Nanobody mutations against a BrnT family toxin

The target is a BrnT family toxin from an unclassified Paracoccus, possibly a single domain of it: MVFGDQVFEDDNHLIIPSIREIDGEERFKVVGIVGEKLFTGVFVWRGERPRFISVRRSNKGEEKAYRTAC

The starting nanobody, numbered sequentially rather than by an antibody scheme: EVQLVESGGGLVQPGGSLRLSCAASGVTSRYNVMGWFRQAPGKGREFVATHFLGVFNSRTNYADSVKGRFTISRDNAGNSVYLQMNSLRAEDTAVYYCLFLEISTGDDDDSDDYWGQGTQVTVSS

Computed backbone of the complex, before any changes:
């Protein structure tokens, strides 16, 4: 099991917004490597800490963005 | 739809400098990667430099062959990217392409990349 905090440990992680138009609450995605695989955590901020809604393997678009930025 | 306009290429002597510009229009995402790739005759398109614009930070990345000589930057609005190329060498001769990569905010696997038409850089005596 991969926890969302592990994704933030990648110094090359990306943070981008997630879909937010209906909820009124800003959501974010963090994309980063855990082990040798790319994971995406969907989270909201609770003060200075992230509260993760989900953590999953990164999709092709997120992987492309990560590789292109690195 | 995103459209890219590149400029700044030309003929320059070894050791010289050039500054490339790329302006993006039709941008619908504030969060993206912009950058430069190049293609020499008979070769594939090669990474040069990228600038990631994220929610809380930005990041630059460079090919090893250009580190210390090339600098990527963005204007304040974030819709234009620049490549300052110093200490140019013959091996830098190529068509330089601007890249704009939109980053999906959803869970789908959409990621659209857009490429400029290219600008020729020629480093020759």
């Amino acid at each position: 099991m991969v926890f969302g905090d592990q994704v933030f440990e990648d110094d090359n992680h990306l943070i981008i917004p997630s879909i937010r138009e209906i909820d009124g609450e800003e959501r974010f995605k963090v994309v980063g490597i855990v082990g040798e695989k790319l994971f995406t955590g969907v989270f909201v901020w609770r003060g200075e800490r992230p509260r993760f809604i989900s953590v999953r393997r990164s999709n092709k678009g997120e992987e492309k963005a990560y590789r292109t930025a690195c | 739809e995103v459209q890219l306009v590149e400029s700044g290429g030309g003929l320059v002597q070894p050791g010289g400098s050039l500054r490339l510009s790329c302006a993006a229009s039709g941008v619908t995402s504030r969060y993206n990667v912009m950058g430069w790739f190049r293609q020499a005759p008979g070769k594939g398109r090669e990474f040069v430099a990228t600038h990631f614009l994220g929610v809380f930070n930005s990041r630059t990345n460079y090919a090893d062959s250009v580190k210390g000589r090339f600098t990527i930057s963005r204007d304040n609005a974030g819709n234009s990217v620049y490549l300052q190329m110093n200490s140019l060498r013959a091996e830098d001769t190529a068509v330089y392409y601007c890249l704009f990569l939109e980053i999906s905010t959803g869970d789908d696997d959409d990621s659209d990349d857009y490429w400029g038409q290219g600008t020729q850089v020629t480093v020759s005596s």

All structures and changes in binding described here come from computation, not measurement.

The first mutant changes the binder from I to T at position 103 and G to S at position 106, both in CDR3. I103 rests against target I16 and A65, and the G106 backbone hydrogen-bonds to target K29. Predicted binding holds, and the starting design remains the baseline. The smaller T103 keeps only I16, and S106 merely grazes the target, so the lost contacts appear dispensable.

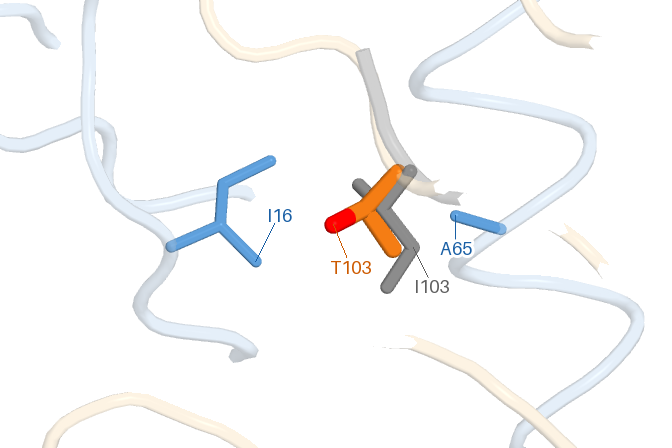
I to T at position 103, with the old side chain in gray, the new one in orange, and target I16 and A65 in blue. The close-ups each come from a single predicted structure, whose polar contacts are dashed; some don't hold up in repeat predictions, and the text doesn't count them.

The next mutant has F to Y at position 52 in CDR2 and L to N at position 101 in CDR3. F52 touches target L14, I16 and A69, and L101 lies along target helix residues K64, A65 and T68. Computationally, it binds comparably to the baseline and is not kept. Y52 trades I16 for a hydrogen bond to the target I15 backbone, while N101 retains only T68. New polar contacts may offset the lost packing.

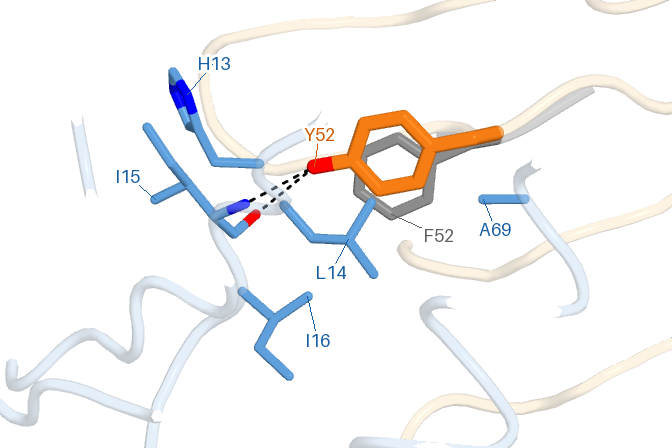
F to Y at position 52, beside target L14, I15, I16 and A69.

F to Y at position 56 in CDR2 comes with L to W at position 99 in CDR3. F56 contacts target I15, F28 and W45, while L99 hardly reaches target T68. The modelled verdict is beneficial, and this mutant becomes the baseline. Y56 loses F28 but hydrogen-bonds to W45, and the larger W99 settles against T68. Either the added hydroxyl or the fuller packing could account for the gain.

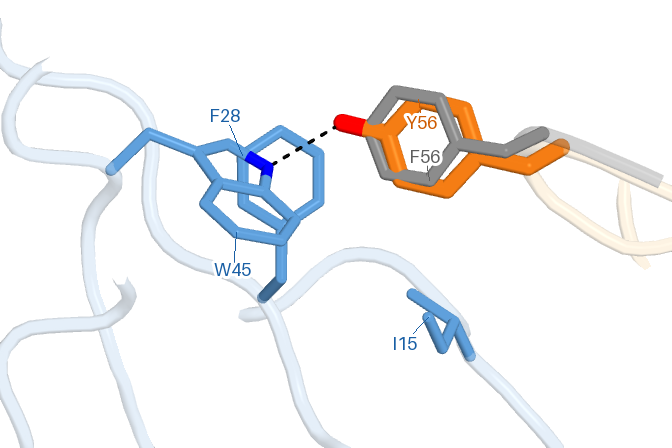
F to Y at position 56, with target I15, F28 and W45.

Within CDR2, F to W at position 52 is paired with V to P at position 55. F52 sits on target L14, I16 and A69. V55 touches target I15, I16, P17 and F28 and shares a backbone hydrogen bond with I15. Predicted binding comes out weaker than for the baseline, which stays. No reliable bound arrangement emerges, so contacts cannot explain the loss. Tryptophan may be too bulky, though its effect is not separated from the proline's.

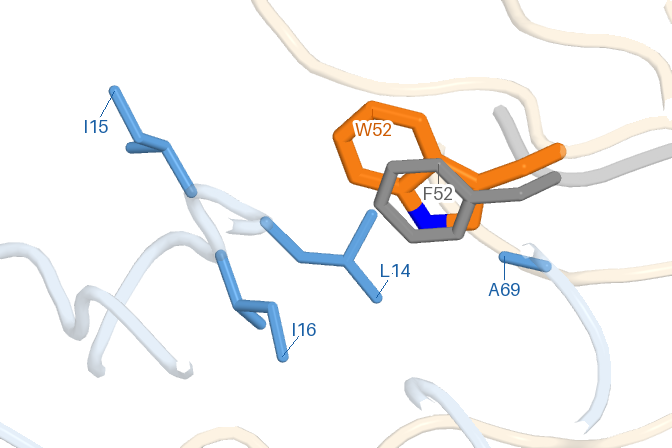
F to W at position 52, near target L14, I15, I16 and A69.

R to L at position 59 alters a CDR2 residue that leans on target N12 and C70. Binding with this mutation is predicted to improve, and it joins the baseline. L59 touches the same loop residues, so the contacts do not explain the gain.

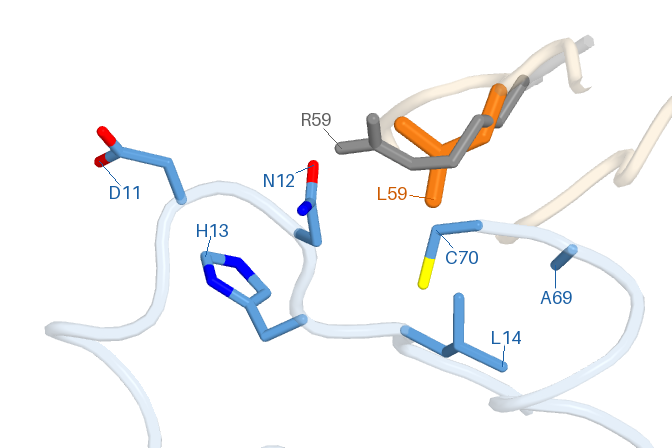
R to L at position 59, with target N12, L14 and C70.

Y to F at position 31 in CDR1 accompanies S to Y at position 111 in CDR3. Y31 lies against target P17, and S111 now only brushes target G61. Computationally, this mutant binds more favorably than the baseline and replaces it. F31 keeps P17. Y111 covers target G61 and A65, hydrogen-bonds to target K29, and bonds through its backbone to target K64. Nearby, binder D109 gains backbone hydrogen bonds with target K60 and G61. The tyrosine's longer reach is a plausible cause, although neither mutation is tested alone.

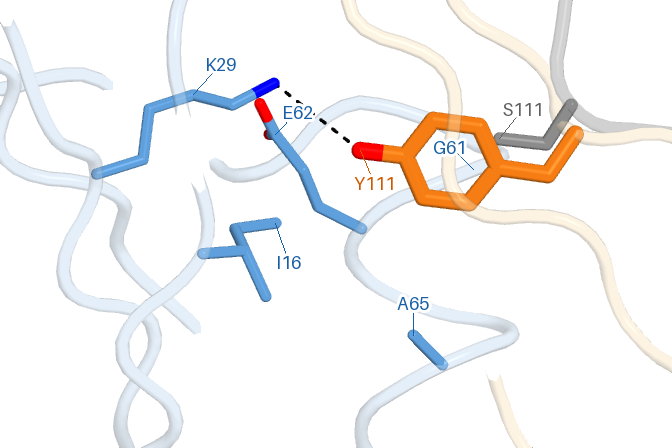
S to Y at position 111, among target I16, K29, G61 and A65.

Another CDR3 mutant carries D to R at position 110 and Y to L at position 111. D110 touches target K60 and forms a salt bridge with target K64, while Y111 engages target K29, G61, K64 and A65. The computed verdict is strongly detrimental, and the baseline stands. R110 scarcely meets the target, L111 touches only K64, and binder D109 loses its backbone bonds. A positive charge probably suits these lysines poorly, and leucine cannot supply tyrosine's side-chain hydrogen bond.

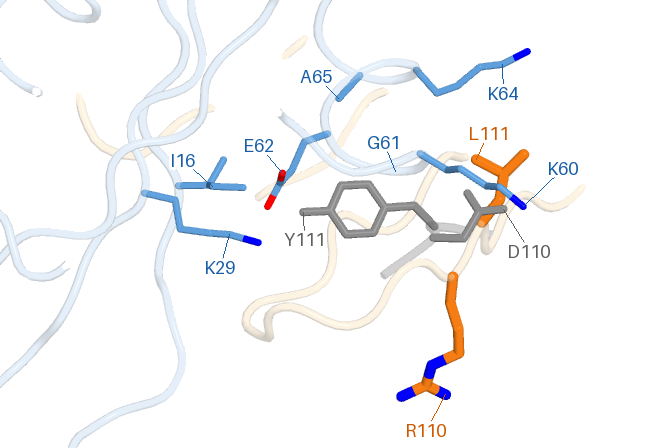
D to R at position 110 and Y to L at position 111, with target K29, K60, G61 and K64.

V to P at position 55 is next combined with W to Y at position 99. V55 spans target I15, I16, P17 and F28, and W99 rests on target T68. Modelled binding comes out stronger than for the baseline, and both mutations are carried forward. P55 keeps the packing without the backbone bond to I15, and Y99 stays on T68. Binder Y56 regains target F28, and binder N57 bonds to the backbone of target H13 and I15. Proline may shape CDR2 favorably, which would point to tryptophan at 52 as the earlier problem.

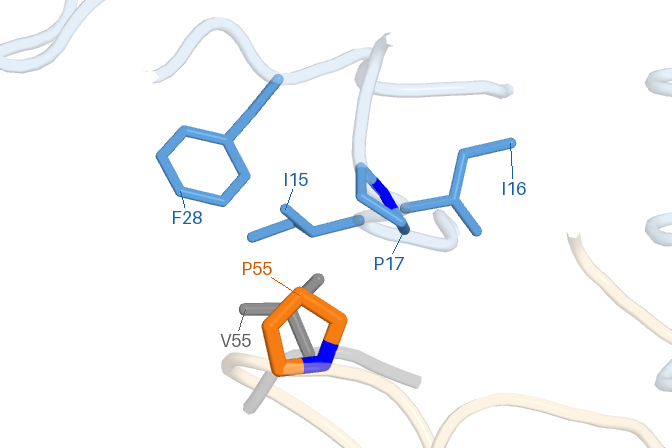
V to P at position 55, against target I15, I16, P17 and F28.

I to N at position 103 is tried with D to S at position 108 in CDR3. I103 touches target I16, and the D108 backbone hydrogen-bonds to target N59. Predicted binding worsens sharply, and neither is kept. The binder cannot be placed with confidence. Since threonine is tolerated at 103, one possibility is that I16 needs a partly nonpolar neighbor, which asparagine provides poorly.

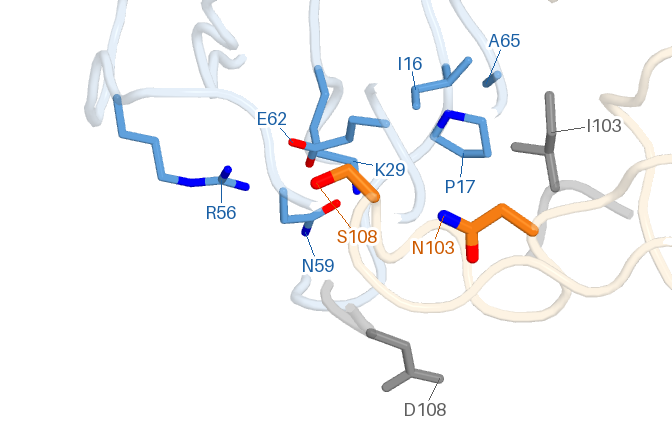
I to N at position 103 and D to S at position 108, overlaid on the baseline pose near target I16 and N59.

Also in CDR3, L to R at position 101 is paired with D to S at position 107. L101 contacts target K64 and A65, and D107 touches target I19. Computationally, the mutant binds far less favorably than the baseline and is dropped. There is no dependable structure to inspect, but arginine beside K64 could bring like charges together.

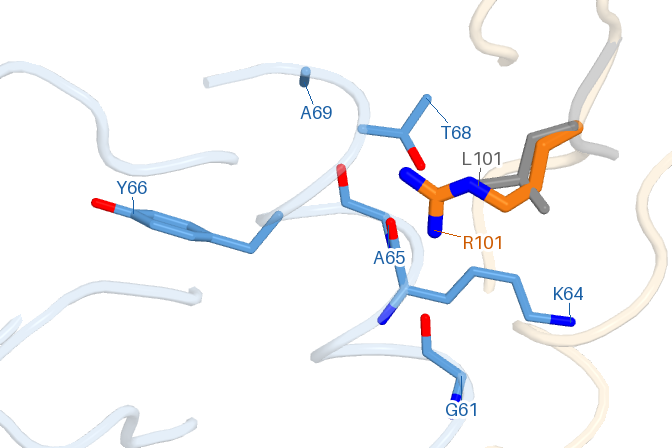
L to R at position 101, overlaid on the baseline pose beside target K64, A65 and T68.

F to L at position 52 replaces the CDR2 ring lying across target L14, I16 and A69. The predicted verdict is detrimental, so F52 stays. L52 reaches only A69, and binder N57 loses its bonds to the target backbone. Hydrophobicity alone seems insufficient here, since the site apparently needs a ring's breadth to span the target's strand and helix.

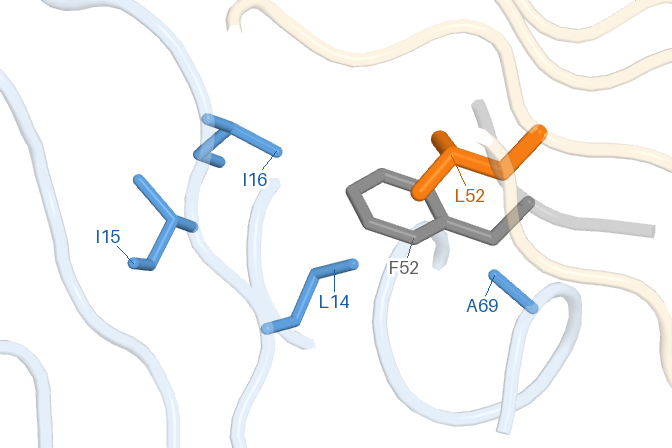
F to L at position 52, with target L14, I15, I16 and A69.

F to H at position 52 comes with G to Y at position 106. F52 covers the same nonpolar patch, while G106 just skims target I19. Predicted binding comes out much weaker than for the baseline, which is retained. The model finds no convincing complex. Histidine may be too polar for the patch, or tyrosine may disturb a stretch of CDR3 that accepts the smaller serine.

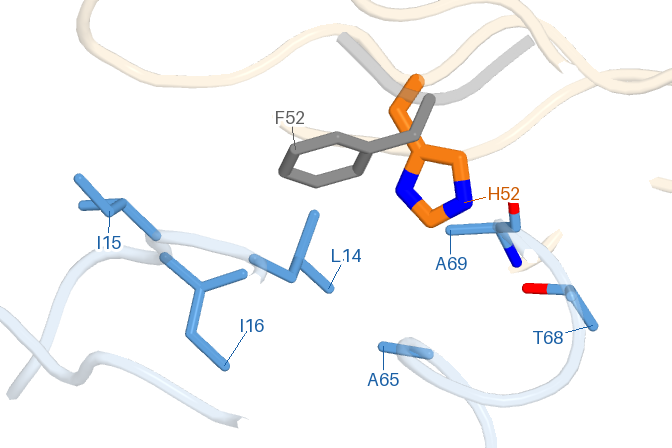
F to H at position 52, near target L14, I16, T68 and A69.

L to R at position 59 restores the starting residue, alongside D to T at position 109 in CDR3. L59 now touches target N12 and L14, and D109 pairs its backbone with target K60 and G61. Binding is expected to hold, and the baseline is unchanged. R59 bonds to the backbone of target N12 and H13, while binder N57 loses its bonds. T109 preserves the backbone pairing, which apparently does not require aspartate. Leucine's earlier advantage may depend on context or be masked by the second mutation.

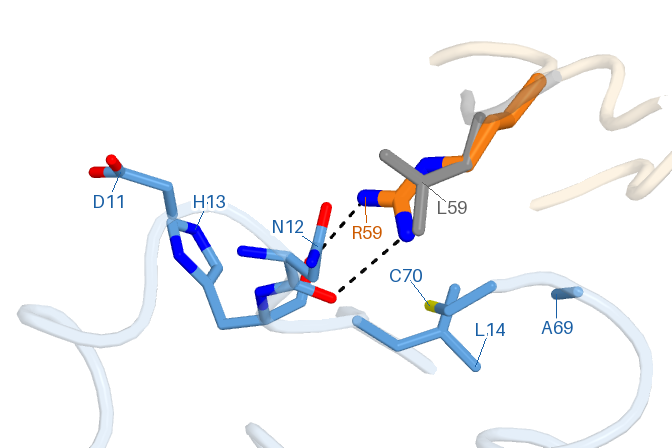
L to R at position 59, beside target N12, H13 and L14.

F to Y at position 31 is combined with Y to T at position 111. F31 rests on target P17, and Y111 contacts target I16, K29, G61, K64 and A65. Computationally, this mutant binds less favorably than the baseline and is set aside. Y31 still meets P17, but T111 keeps only G61, and binder D110 loses its salt bridge to K64. The shorter side chain at 111 looks the likelier cause.

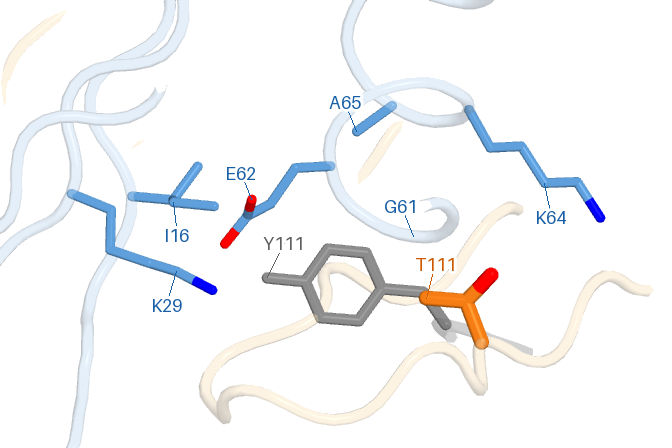
Y to T at position 111, with target I16, K29, G61, K64 and A65.

D to S at position 109 and D to Y at position 110 alter adjacent CDR3 acids. D109 bonds to the backbone of target K60 and G61, and D110 forms salt bridges with target K60 and K64. The modelled verdict is severely detrimental, and both aspartates stay. S109 makes only glancing contact with target K29, and Y110 finds no lasting partner. Losing the charge pairing probably releases this part of the loop from the helix.

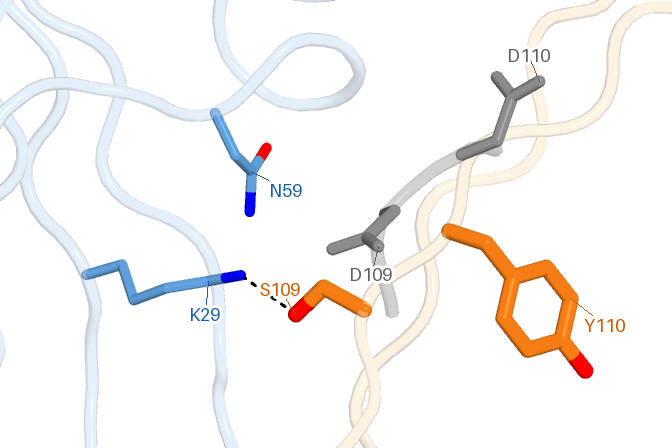
D to S at position 109 and D to Y at position 110, with the baseline binder overlaid on the new pose near target K29 and N59.

T to S at position 50 in CDR2 accompanies Y to R at position 111. T50 touches target T68 and bonds to its backbone, while Y111 links target I16 and K29 with the helix. Computed binding comes out far weaker than for the baseline, so neither is adopted. S50 keeps the bond but not the packing. R111 has no stable contact, and binder D110 loses its bridge to target K64. The nearby target lysines may repel arginine.

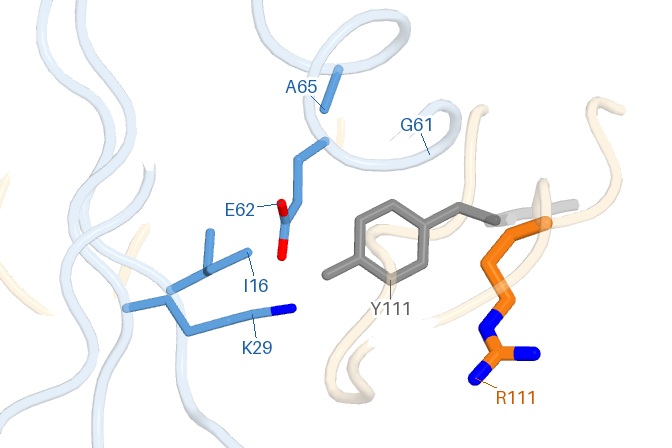
Y to R at position 111, near target I16, K29, G61 and A65.

F to D at position 31 is paired with L to Y at position 101. F31 touches target P17, and L101 sits against target K64 and A65. Predicted binding worsens greatly, and the baseline stays. Without a trustworthy bound structure, the cause is uncertain. Aspartate may be a poor partner for the nonpolar proline ring, or tyrosine may crowd the helix.

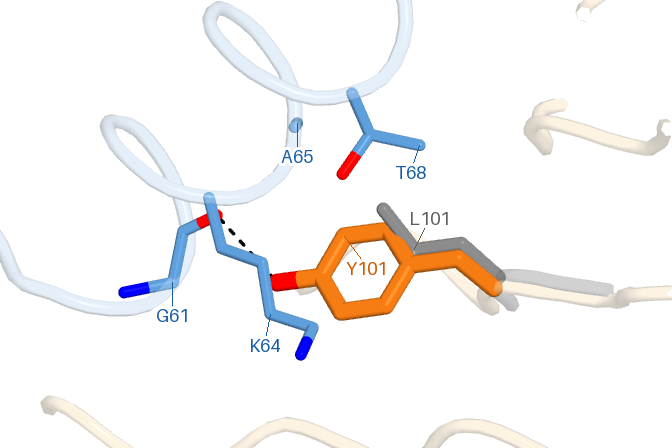
L to Y at position 101, beside target G61, K64, A65 and T68.

D to Q at position 108 changes a CDR3 residue whose backbone bonds to target N59. Computationally, the mutant binds about as well as the baseline and is not carried forward. Q108 only brushes N59, suggesting that neither this bond nor the charge contributes much.

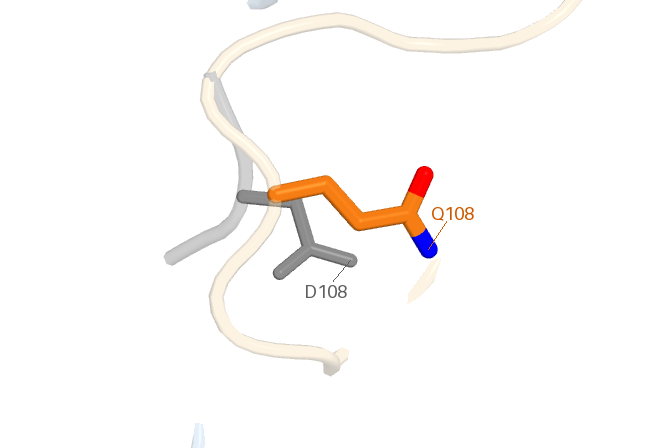
D to Q at position 108, with no target residue close enough to be drawn.

The best design differs from the start by F31, P55, Y56, L59, Y99 and Y111. It is predicted to bind far better than the starting nanobody, with moderate confidence in the modelled interface.

Its sequence is: EVQLVESGGGLVQPGGSLRLSCAASGVTSRFNVMGWFRQAPGKGREFVATHFLGPYNSLTNYADSVKGRFTISRDNAGNSVYLQMNSLRAEDTAVYYCYFLEISTGDDDDYDDYWGQGTQVTVSS

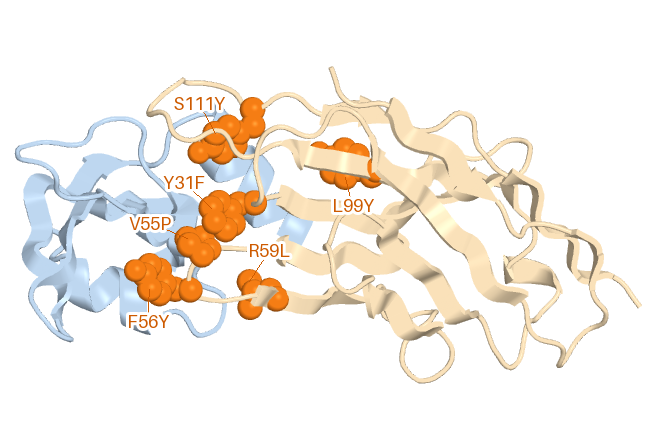
The final complex, with the target in pale blue, the binder in pale orange, and side chains that differ from the start as orange spheres.

The predictions favor a binder that covers the target's nonpolar strand from L14 to P17 and grips the helix beginning at K60. On the strand side, they favor phenylalanine at binder position 52, bridging to target A69, with tyrosine apparently tolerated. Binder F31, P55 and I103 add nonpolar cover, Y56 offers a ring and a hydrogen bond to target W45, and N57 bonds to the target backbone. Leucine at binder position 59 helps in at least one setting.

Along the helix, the predictions favor an acid at binder position 110 facing target K60 and K64, and tyrosine at 111 to pack while reaching target K29. An aromatic residue at binder position 99 and threonine at 50 meet target T68, with a medium-sized, uncharged residue at 101. Binder positions 108 and 109 make their contacts through the backbone and accept some substitution.

The predictions argue against arginine at binder positions 101, 110 or 111 near the target's lysines, against leucine, histidine or tryptophan at 52, and against giving up D110 or Y111. Aspartate at 31, tyrosine at 101 or 106, and asparagine at 103 are also suspect. Most of these preferences are inferred from paired mutations, since only positions 52, 59 and 108 are tested alone.